Student: The target is the molybdopterin synthase sulfur carrier subunit from Cyanophyceae: MSAPLQITIKLFAIYQETYGTEVLHWQVAPGSTVMDVFQRILSEHPSLAEWQAVTRFGVNLEFVSPETVLQEGDEVVLIPPVSGG

The starting binder is a nanobody, numbered sequentially along its chain: EVQLVESGGGLVQAGGSLRLSCVASGITISDNLMAWYRQPPGNERDWVATIVEKMTLYADSVKGRFTVSRDNAKNTLYLQMNSLEPEDTATYYCWDDDHKIWGQGTLVTVSS

The two are predicted to dock like this:
């Protein structure tokens, strides 16, 4: 069977505040997408759903679509708009 | 001790350019999420641009005209504003997300 992928998720703003950390180290199934990562975040913290429509996604310092398939060692970032305060 | 100080604002004619600076002291601003906001007279603060590491985002109203950048050696965030319009008149603020702090603002007035 295929080994799971190791990915890093860097957290900022509301995501960092909600998780209480700057980074997550996750294993995901091969073929997982950026949206799959975000859906797991929402399952763990449903209150973050209100930020979904305004969050931009990056992989390895490039903005990507949510349908982007992840690779071993990818660094995923979630970038919401910054609220004033 | 920890602060952000904006500068570079002023009066400029429509179509002109300004470069705003936001100098950080007491903190290092290498890869943190930082942003520019603006507050037009009598209105709420609006998001303008965000930089995180090398990635940049812009509000639709400024896309193509404004460029956010960062000089880590000078601990300074910049906003290059080109093709200024009267609607860009506002007090501009920088924000550092790691430390949850605002600068004091710099006023930009764009005359027709």
């Amino acid at each position: 069977m295929s080994a799971p992928l190791q990915i890093t998720i860097k957290l900022f703003a509301i995501y960092q505040e909600t998780y209480g950390t700057e980074v997550l180290h996750w294993q995901v199934a091969p073929g997982s997408t950026v949206m799959d990562v975000f859906q797991r975040i929402l399952s763990e913290h449903p209150s973050l759903a209100e930020w979904q429509a305004v969050t931009r996604f990056g992989v390895n310092l490039e903005f990507v679509s949510p349908e982007t398939v992840l690779q071993e060692g990818d660094e995923v970032v979630l970038i919401p708009p910054v609220s004033g305060g | 001790e920890v602060q952000l100080v904006e500068s570079g604002g002023g009066l400029v004619q429509a179509g002109g350019s300004l470069r705003l600076s936001c100098v950080a002291s007491g903190i290092t601003i290498s890869d943190n999420l930082m942003a520019w906001y603006r507050q037009p007279p009598g209105n709420e603060r609006d998001w303008v641009a965000t930089i995180v590491e090398k990635m940049t985002l812009y509000a639709d109203s400024v896309k193509g005209r404004f460029t956010v950048s960062r000089d880590n050696a000078k601990n300074t965030l910049y906003l290059q504003m080109n093709s200024l319009e009267p609607e860009d008149t506002a007090t501009y603020y920088c924000w550092d997300d790691d430390h949850k702090i605002w600068g004091q603002g710099t006023l930009v007035t764009v005359s027709s």

Tutor: Every structure here, and every gain, loss or lack of change, is a computational estimate rather than a measurement.

Student: The first round changes the binder's T to W at position 50, in CDR2, where threonine has no consistent target contact. True or false: this should boost affinity.

Tutor: False; predicted affinity goes down. No reliable binding arrangement emerges, so contacts cannot explain why, though tryptophan may simply be too bulky. The starting design remains the template, the best so far and the base for the next mutation.

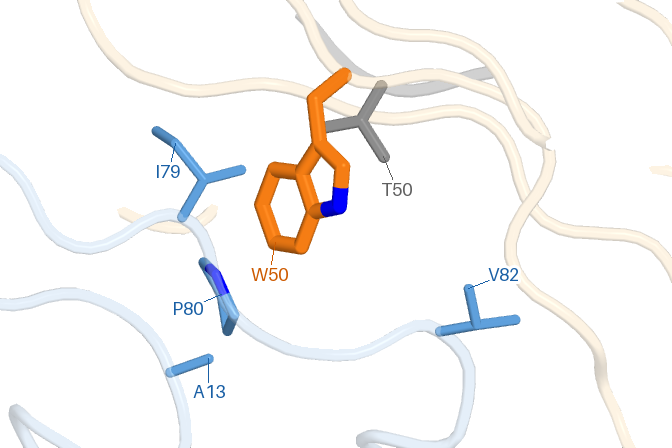
T to W at position 50, with the old side chain gray, the new one orange, and target residues A13, I79, P80 and V82 blue. Only one of the repeated predictions is pictured each time, with dashes for its possible hydrogen bonds; a bond that most other predictions lack is treated as absent in the text.

Student: Next is D to R at position 97, in CDR3. The aspartate rests against target A13 and hydrogen-bonds to its backbone. Does this make the binder less effective?

Tutor: Yes, far less effective in the prediction, and the template stays. The complex becomes uncertain; perhaps a long, positive side chain cannot fit where the small acid sits.

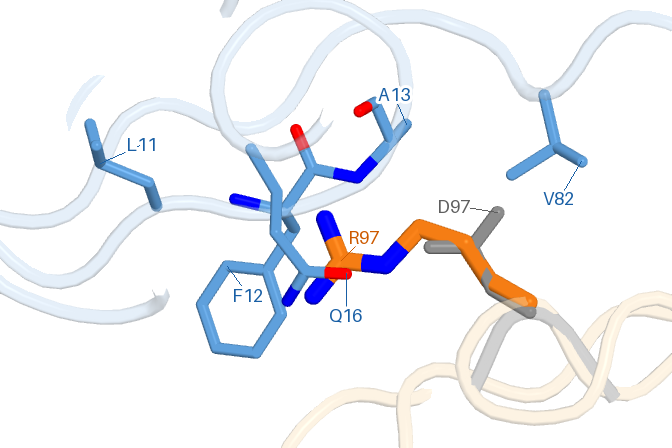
D to R at position 97, overlaid on the template's pose, with target F12, A13, Q16 and V82.

Student: Binder D98 has no stable partner on the target. Does D to Y at position 98 weaken or strengthen binding?

Tutor: It strengthens predicted binding and joins the template. The tyrosine lies against target Q16 and hydrogen-bonds to target E22, although binder M55 loses touch with target V77. The ring and hydroxyl plausibly reach a surface that aspartate cannot use.

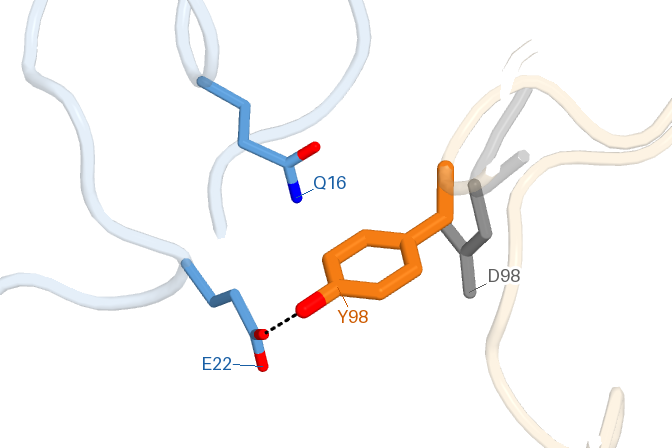
D to Y at position 98, with target Q16 and E22.

Student: This round pairs K to M at position 54 with W to Q at position 95. The lysine only grazes target L61, while the tryptophan lies along target V82, S83 and G84. True or false: the pair should raise affinity.

Tutor: False; computed affinity falls, so neither is kept. Binder M54 still only grazes that leucine, Q95 holds no lasting contact, and binder L33 loses target V82. Removing the broad ring from the target's tail is the likely cause, but the two mutations are not tested separately.

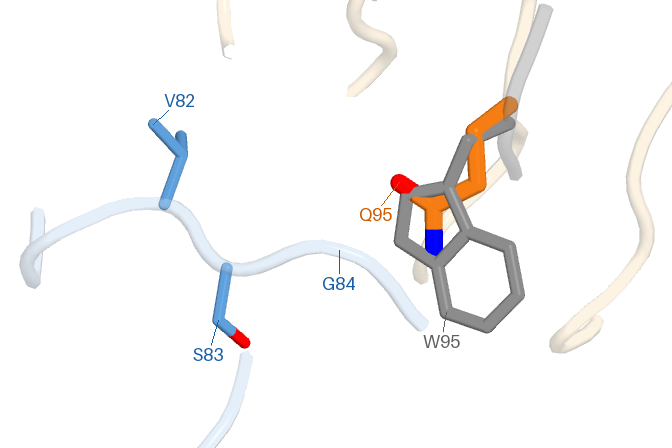
W to Q at position 95, with target V82, S83 and G84.

Student: Now come L to M at position 33, in CDR1, and K to S at position 54. The leucine touches target F12 and V82, and the lysine skims target L61. Is the binder less effective?

Tutor: No, it is predicted to be more effective, and both enter the template. Binder M33 keeps the leucine's partners and adds target P80, while S54 stays marginal. Flexible methionine may fit this nonpolar patch better, though the gain belongs to the pair.

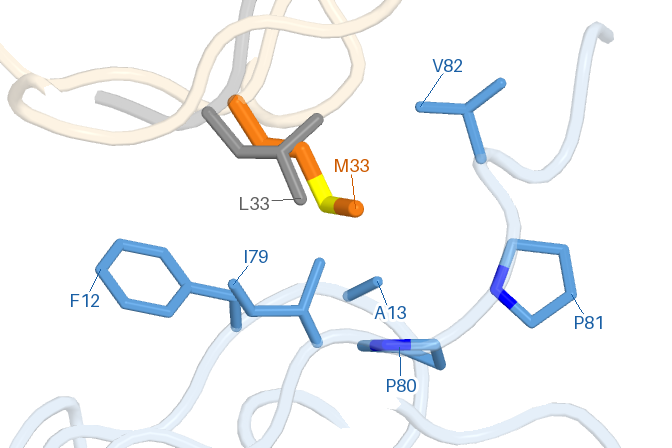
L to M at position 33, with target residues including F12, P80 and V82.

Student: Binder Y98 meets target Q16 and hydrogen-bonds to target E22. Does Y to I at position 98 weaken or strengthen binding?

Tutor: It weakens modelled binding, so tyrosine stays. Isoleucine contacts target F12 instead, and binder W95 loses target G85. The branched side chain may disturb how its neighbors settle.

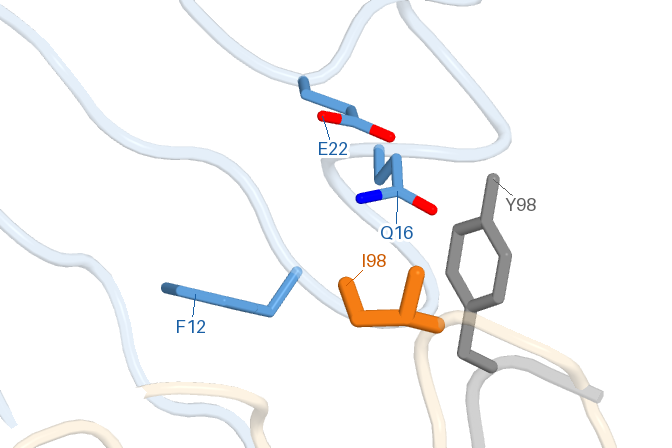
Y to I at position 98, with target F12, Q16 and E22.

Student: Binder L57 sits against target R56 and F63. True or false: L to G at position 57 should boost affinity.

Tutor: False; predicted affinity drops sharply, and leucine is retained. The binder can no longer be placed with confidence. Glycine has no side chain to cover the target's aromatic ring, and it may also loosen the binder's backbone.

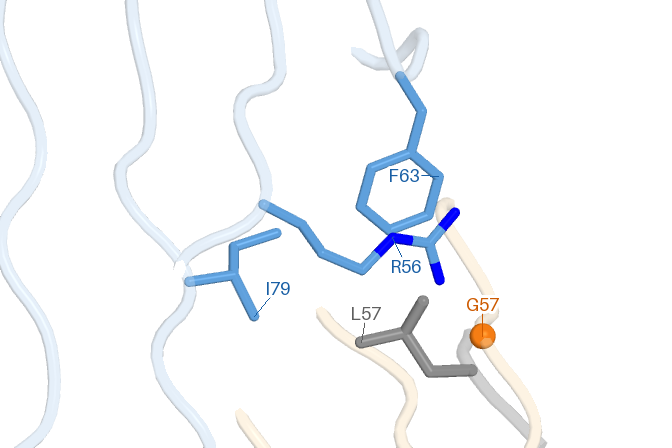
L to G at position 57, with target R56, F63 and I79.

Student: In the current template, binder D97 hydrogen-bonds to the backbone and side chain of target S83, near the similarly charged target E17. Does D to E at position 97 make the binder less effective?

Tutor: No, more effective by prediction, and this becomes the template. Glutamate keeps those bonds and the nearby like charge, and adds contact with target A13 and V82. Binder M55 also picks up target G58. The extra methylene probably improves packing while preserving the acid's hydrogen bonds.

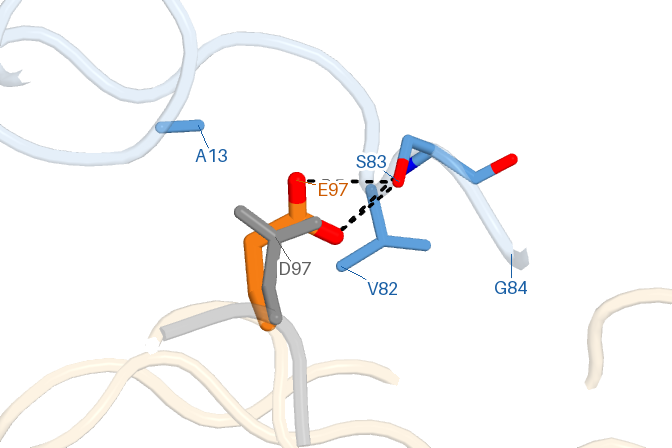
D to E at position 97, with target A13, V82, S83 and G84.

Student: Binder S54 just brushes target L61. Does S to G at position 54 weaken or strengthen binding?

Tutor: Neither; predicted binding is about steady, and the template keeps serine. Glycine makes no persistent contact, which suggests that the serine side chain contributes little.

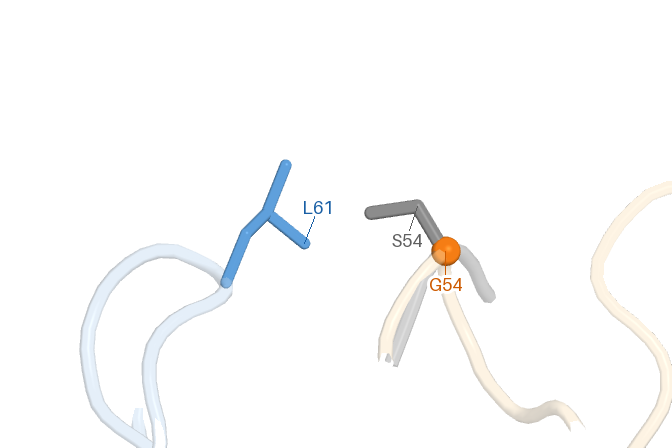
S to G at position 54, with target L61.

Student: Binder M55 nestles among target G58, L61, E62, F63 and I79. True or false: M to R at position 55 should improve affinity.

Tutor: False; expected affinity falls steeply, and methionine stays. There is no dependable model of this complex. Despite target E62, the patch is largely hydrophobic, so burying a charge there is probably costly.

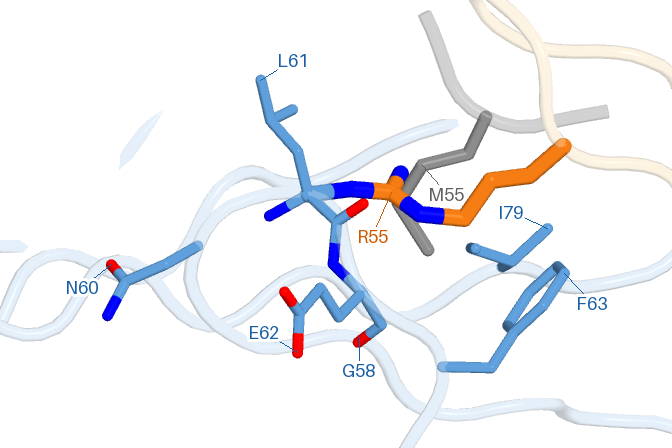
M to R at position 55, with target G58, L61, E62, F63 and I79.

Student: Binder E53 forms a salt bridge with target K10, touches target F12 and L61, and lies near the target's negative E75. Does E to D at position 53 make the binder less effective?

Tutor: Yes, less effective as modelled, so the template is unchanged. Aspartate keeps the salt bridge and the other neighbors except target F12, while binder M55 gains target V77. The shorter side chain's failure to reach the phenylalanine may explain the decline.

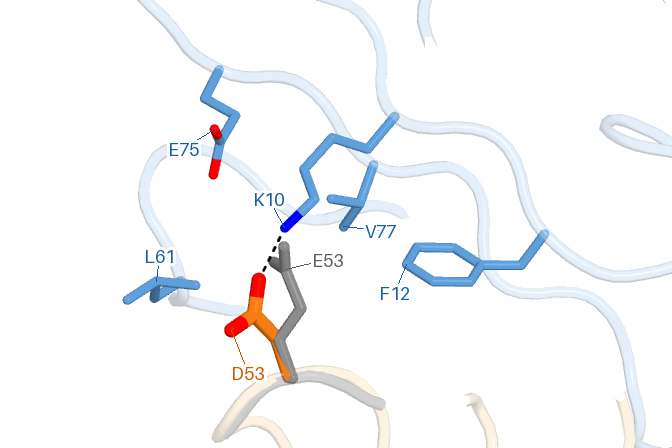
E to D at position 53, with target K10, F12, L61 and E75.

Student: Binder A35 touches target V82. Does A to Y at position 35 weaken or strengthen binding?

Tutor: It greatly weakens predicted binding and is dropped. Tyrosine hydrogen-bonds to the backbone of target P80 and contacts target P81 and V82. However, binder M33, Y37 and E53 lose their packing against target V82, G84 and F12, respectively. The large ring seems to make its own contacts at the expense of the surrounding fit.

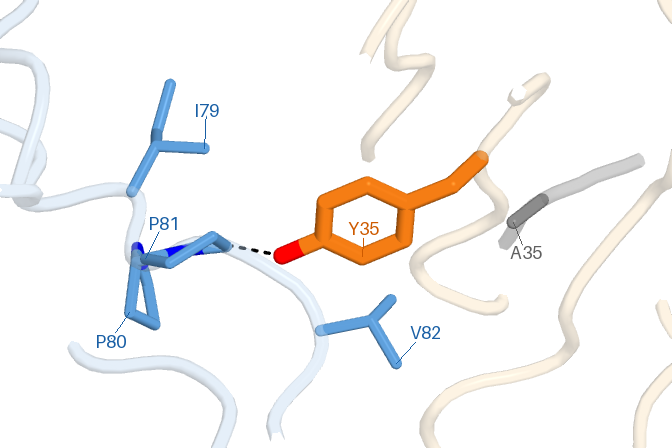
A to Y at position 35, with target I79, P80, P81 and V82.

Student: Back to binder L57, which leans on target R56 and F63. True or false: L to M at position 57 should boost affinity.

Tutor: False; computed affinity stays roughly level, and leucine remains. Methionine keeps both partners and adds target I79 without clear benefit. Either hydrophobic side chain appears to cover this surface adequately.

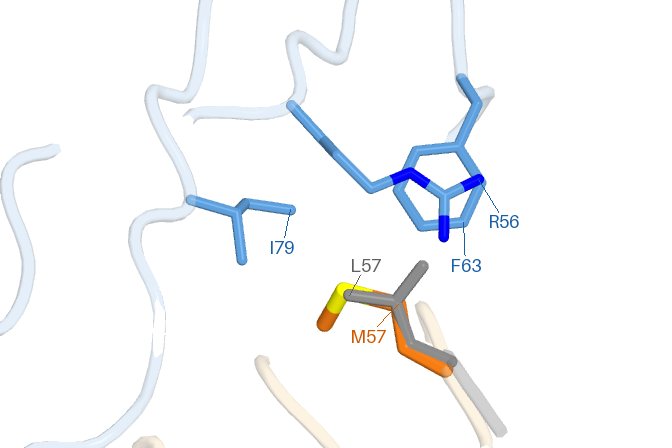
L to M at position 57, with target R56, F63 and I79.

Student: What about E to G at position 53, where glutamate pairs with target K10 and rests on target F12 and L61? Is the binder less effective?

Tutor: Yes, it is predicted to be much less effective, and the template stands. No trustworthy pose results. Presumably, removing the side chain sacrifices both the packing and the salt bridge.

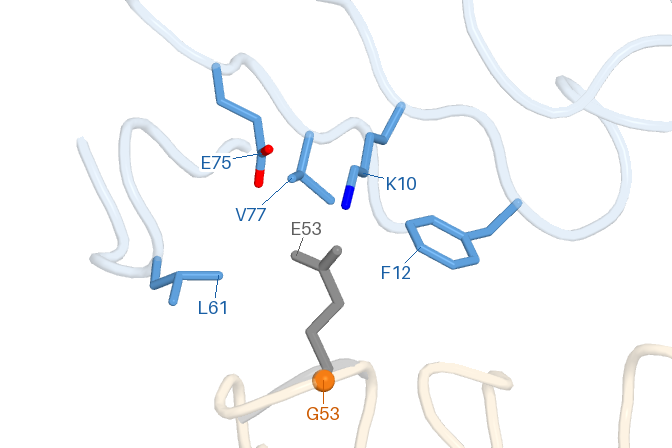
E to G at position 53, overlaid on the template's pose, with target K10, F12, L61 and E75.

Student: Take that same glutamate, with its contacts to target K10, F12 and L61. Does E to L at position 53 weaken or strengthen binding?

Tutor: It strengthens predicted binding, and leucine enters the template. It lies against all three target residues, giving up the salt bridge but also the like charge near target E75. Together with the aspartate and glycine results, this suggests that filling the space out to target F12 matters more than pairing charges.

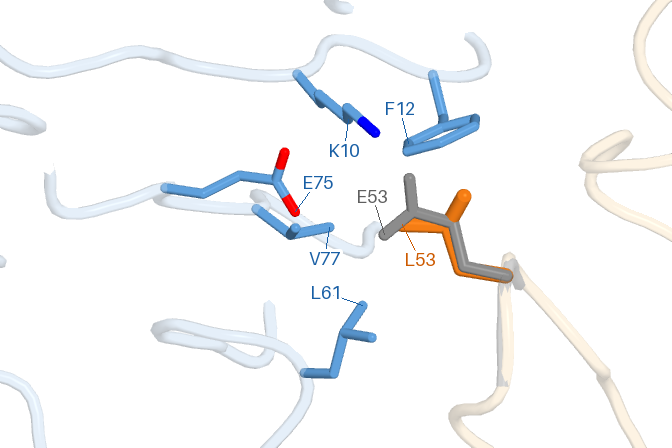
E to L at position 53, with target K10, F12, L61 and E75.

Student: Binder Y98 still contacts target Q16 and hydrogen-bonds to target E22. True or false: Y to D at position 98, restoring the original residue, should raise affinity.

Tutor: False; predicted affinity stays about level, and the template keeps tyrosine. Aspartate only skims target F12 and Q16, so the contacts do not explain the tie. Tyrosine's earlier advantage may matter less now that other positions have changed.

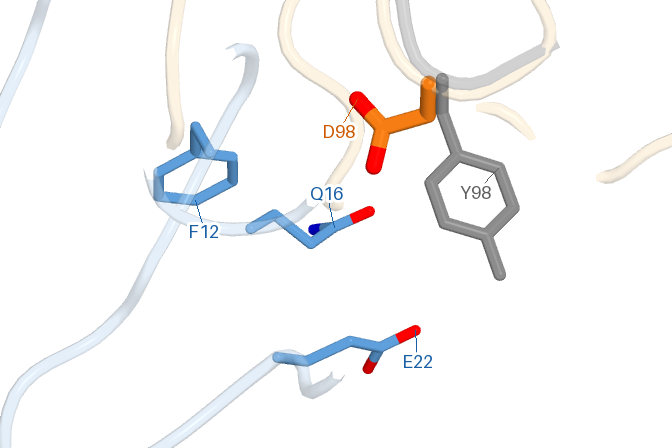
Y to D at position 98, with target F12, Q16 and E22.

Student: Which design comes out best overall?

Tutor: The current template, which is predicted to bind far better than the starting design and has a confidently modelled interface. It carries L to M at position 33, E to L at position 53, K to S at position 54, D to E at position 97 and D to Y at position 98.

Its sequence is: EVQLVESGGGLVQAGGSLRLSCVASGITISDNMMAWYRQPPGNERDWVATIVLSMTLYADSVKGRFTVSRDNAKNTLYLQMNSLEPEDTATYYCWDEYHKIWGQGTLVTVSS

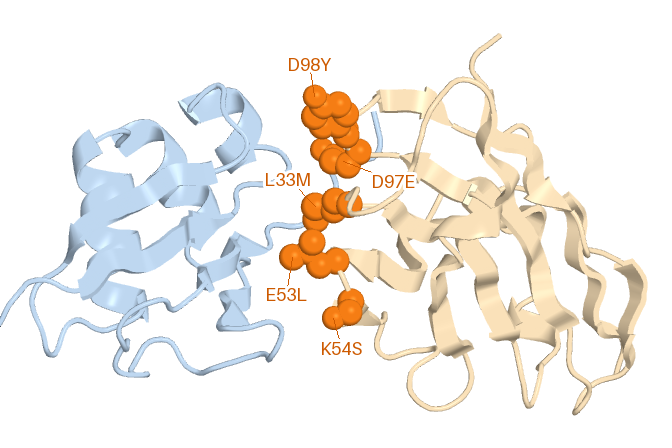
The whole final complex, with the target pale blue, the binder pale orange, and side chains that differ from the start as orange spheres.

Student: So what does this target want from a binder?

Tutor: The predictions favor medium-sized hydrophobic side chains over the target's F12, L61, F63 and I79, supplied by binder V52, L53, M55 and either leucine or methionine at position 57. Along the target's tail, from P80 to G85, the favored design uses a flexible M33, a small A35 and the aromatic Y37, W95 and W102, although only position 35 among these is tested alone.

On the polar side, the predictions favor glutamate at binder position 97, hydrogen-bonding to target S83, while the untested binder K100 forms a salt bridge with target E17. Binder position 54 appears tolerant. At binder position 98, tyrosine's benefit seems to depend on the rest of the design, and isoleucine fares worse.

The predictions argue against large rings at binder positions 35 and 50, arginine at 55 or 97, glycine at 53 or 57, and a shortened acid at 53. They favor preserving the close fit of the whole interface over gaining any single hydrogen bond or salt bridge.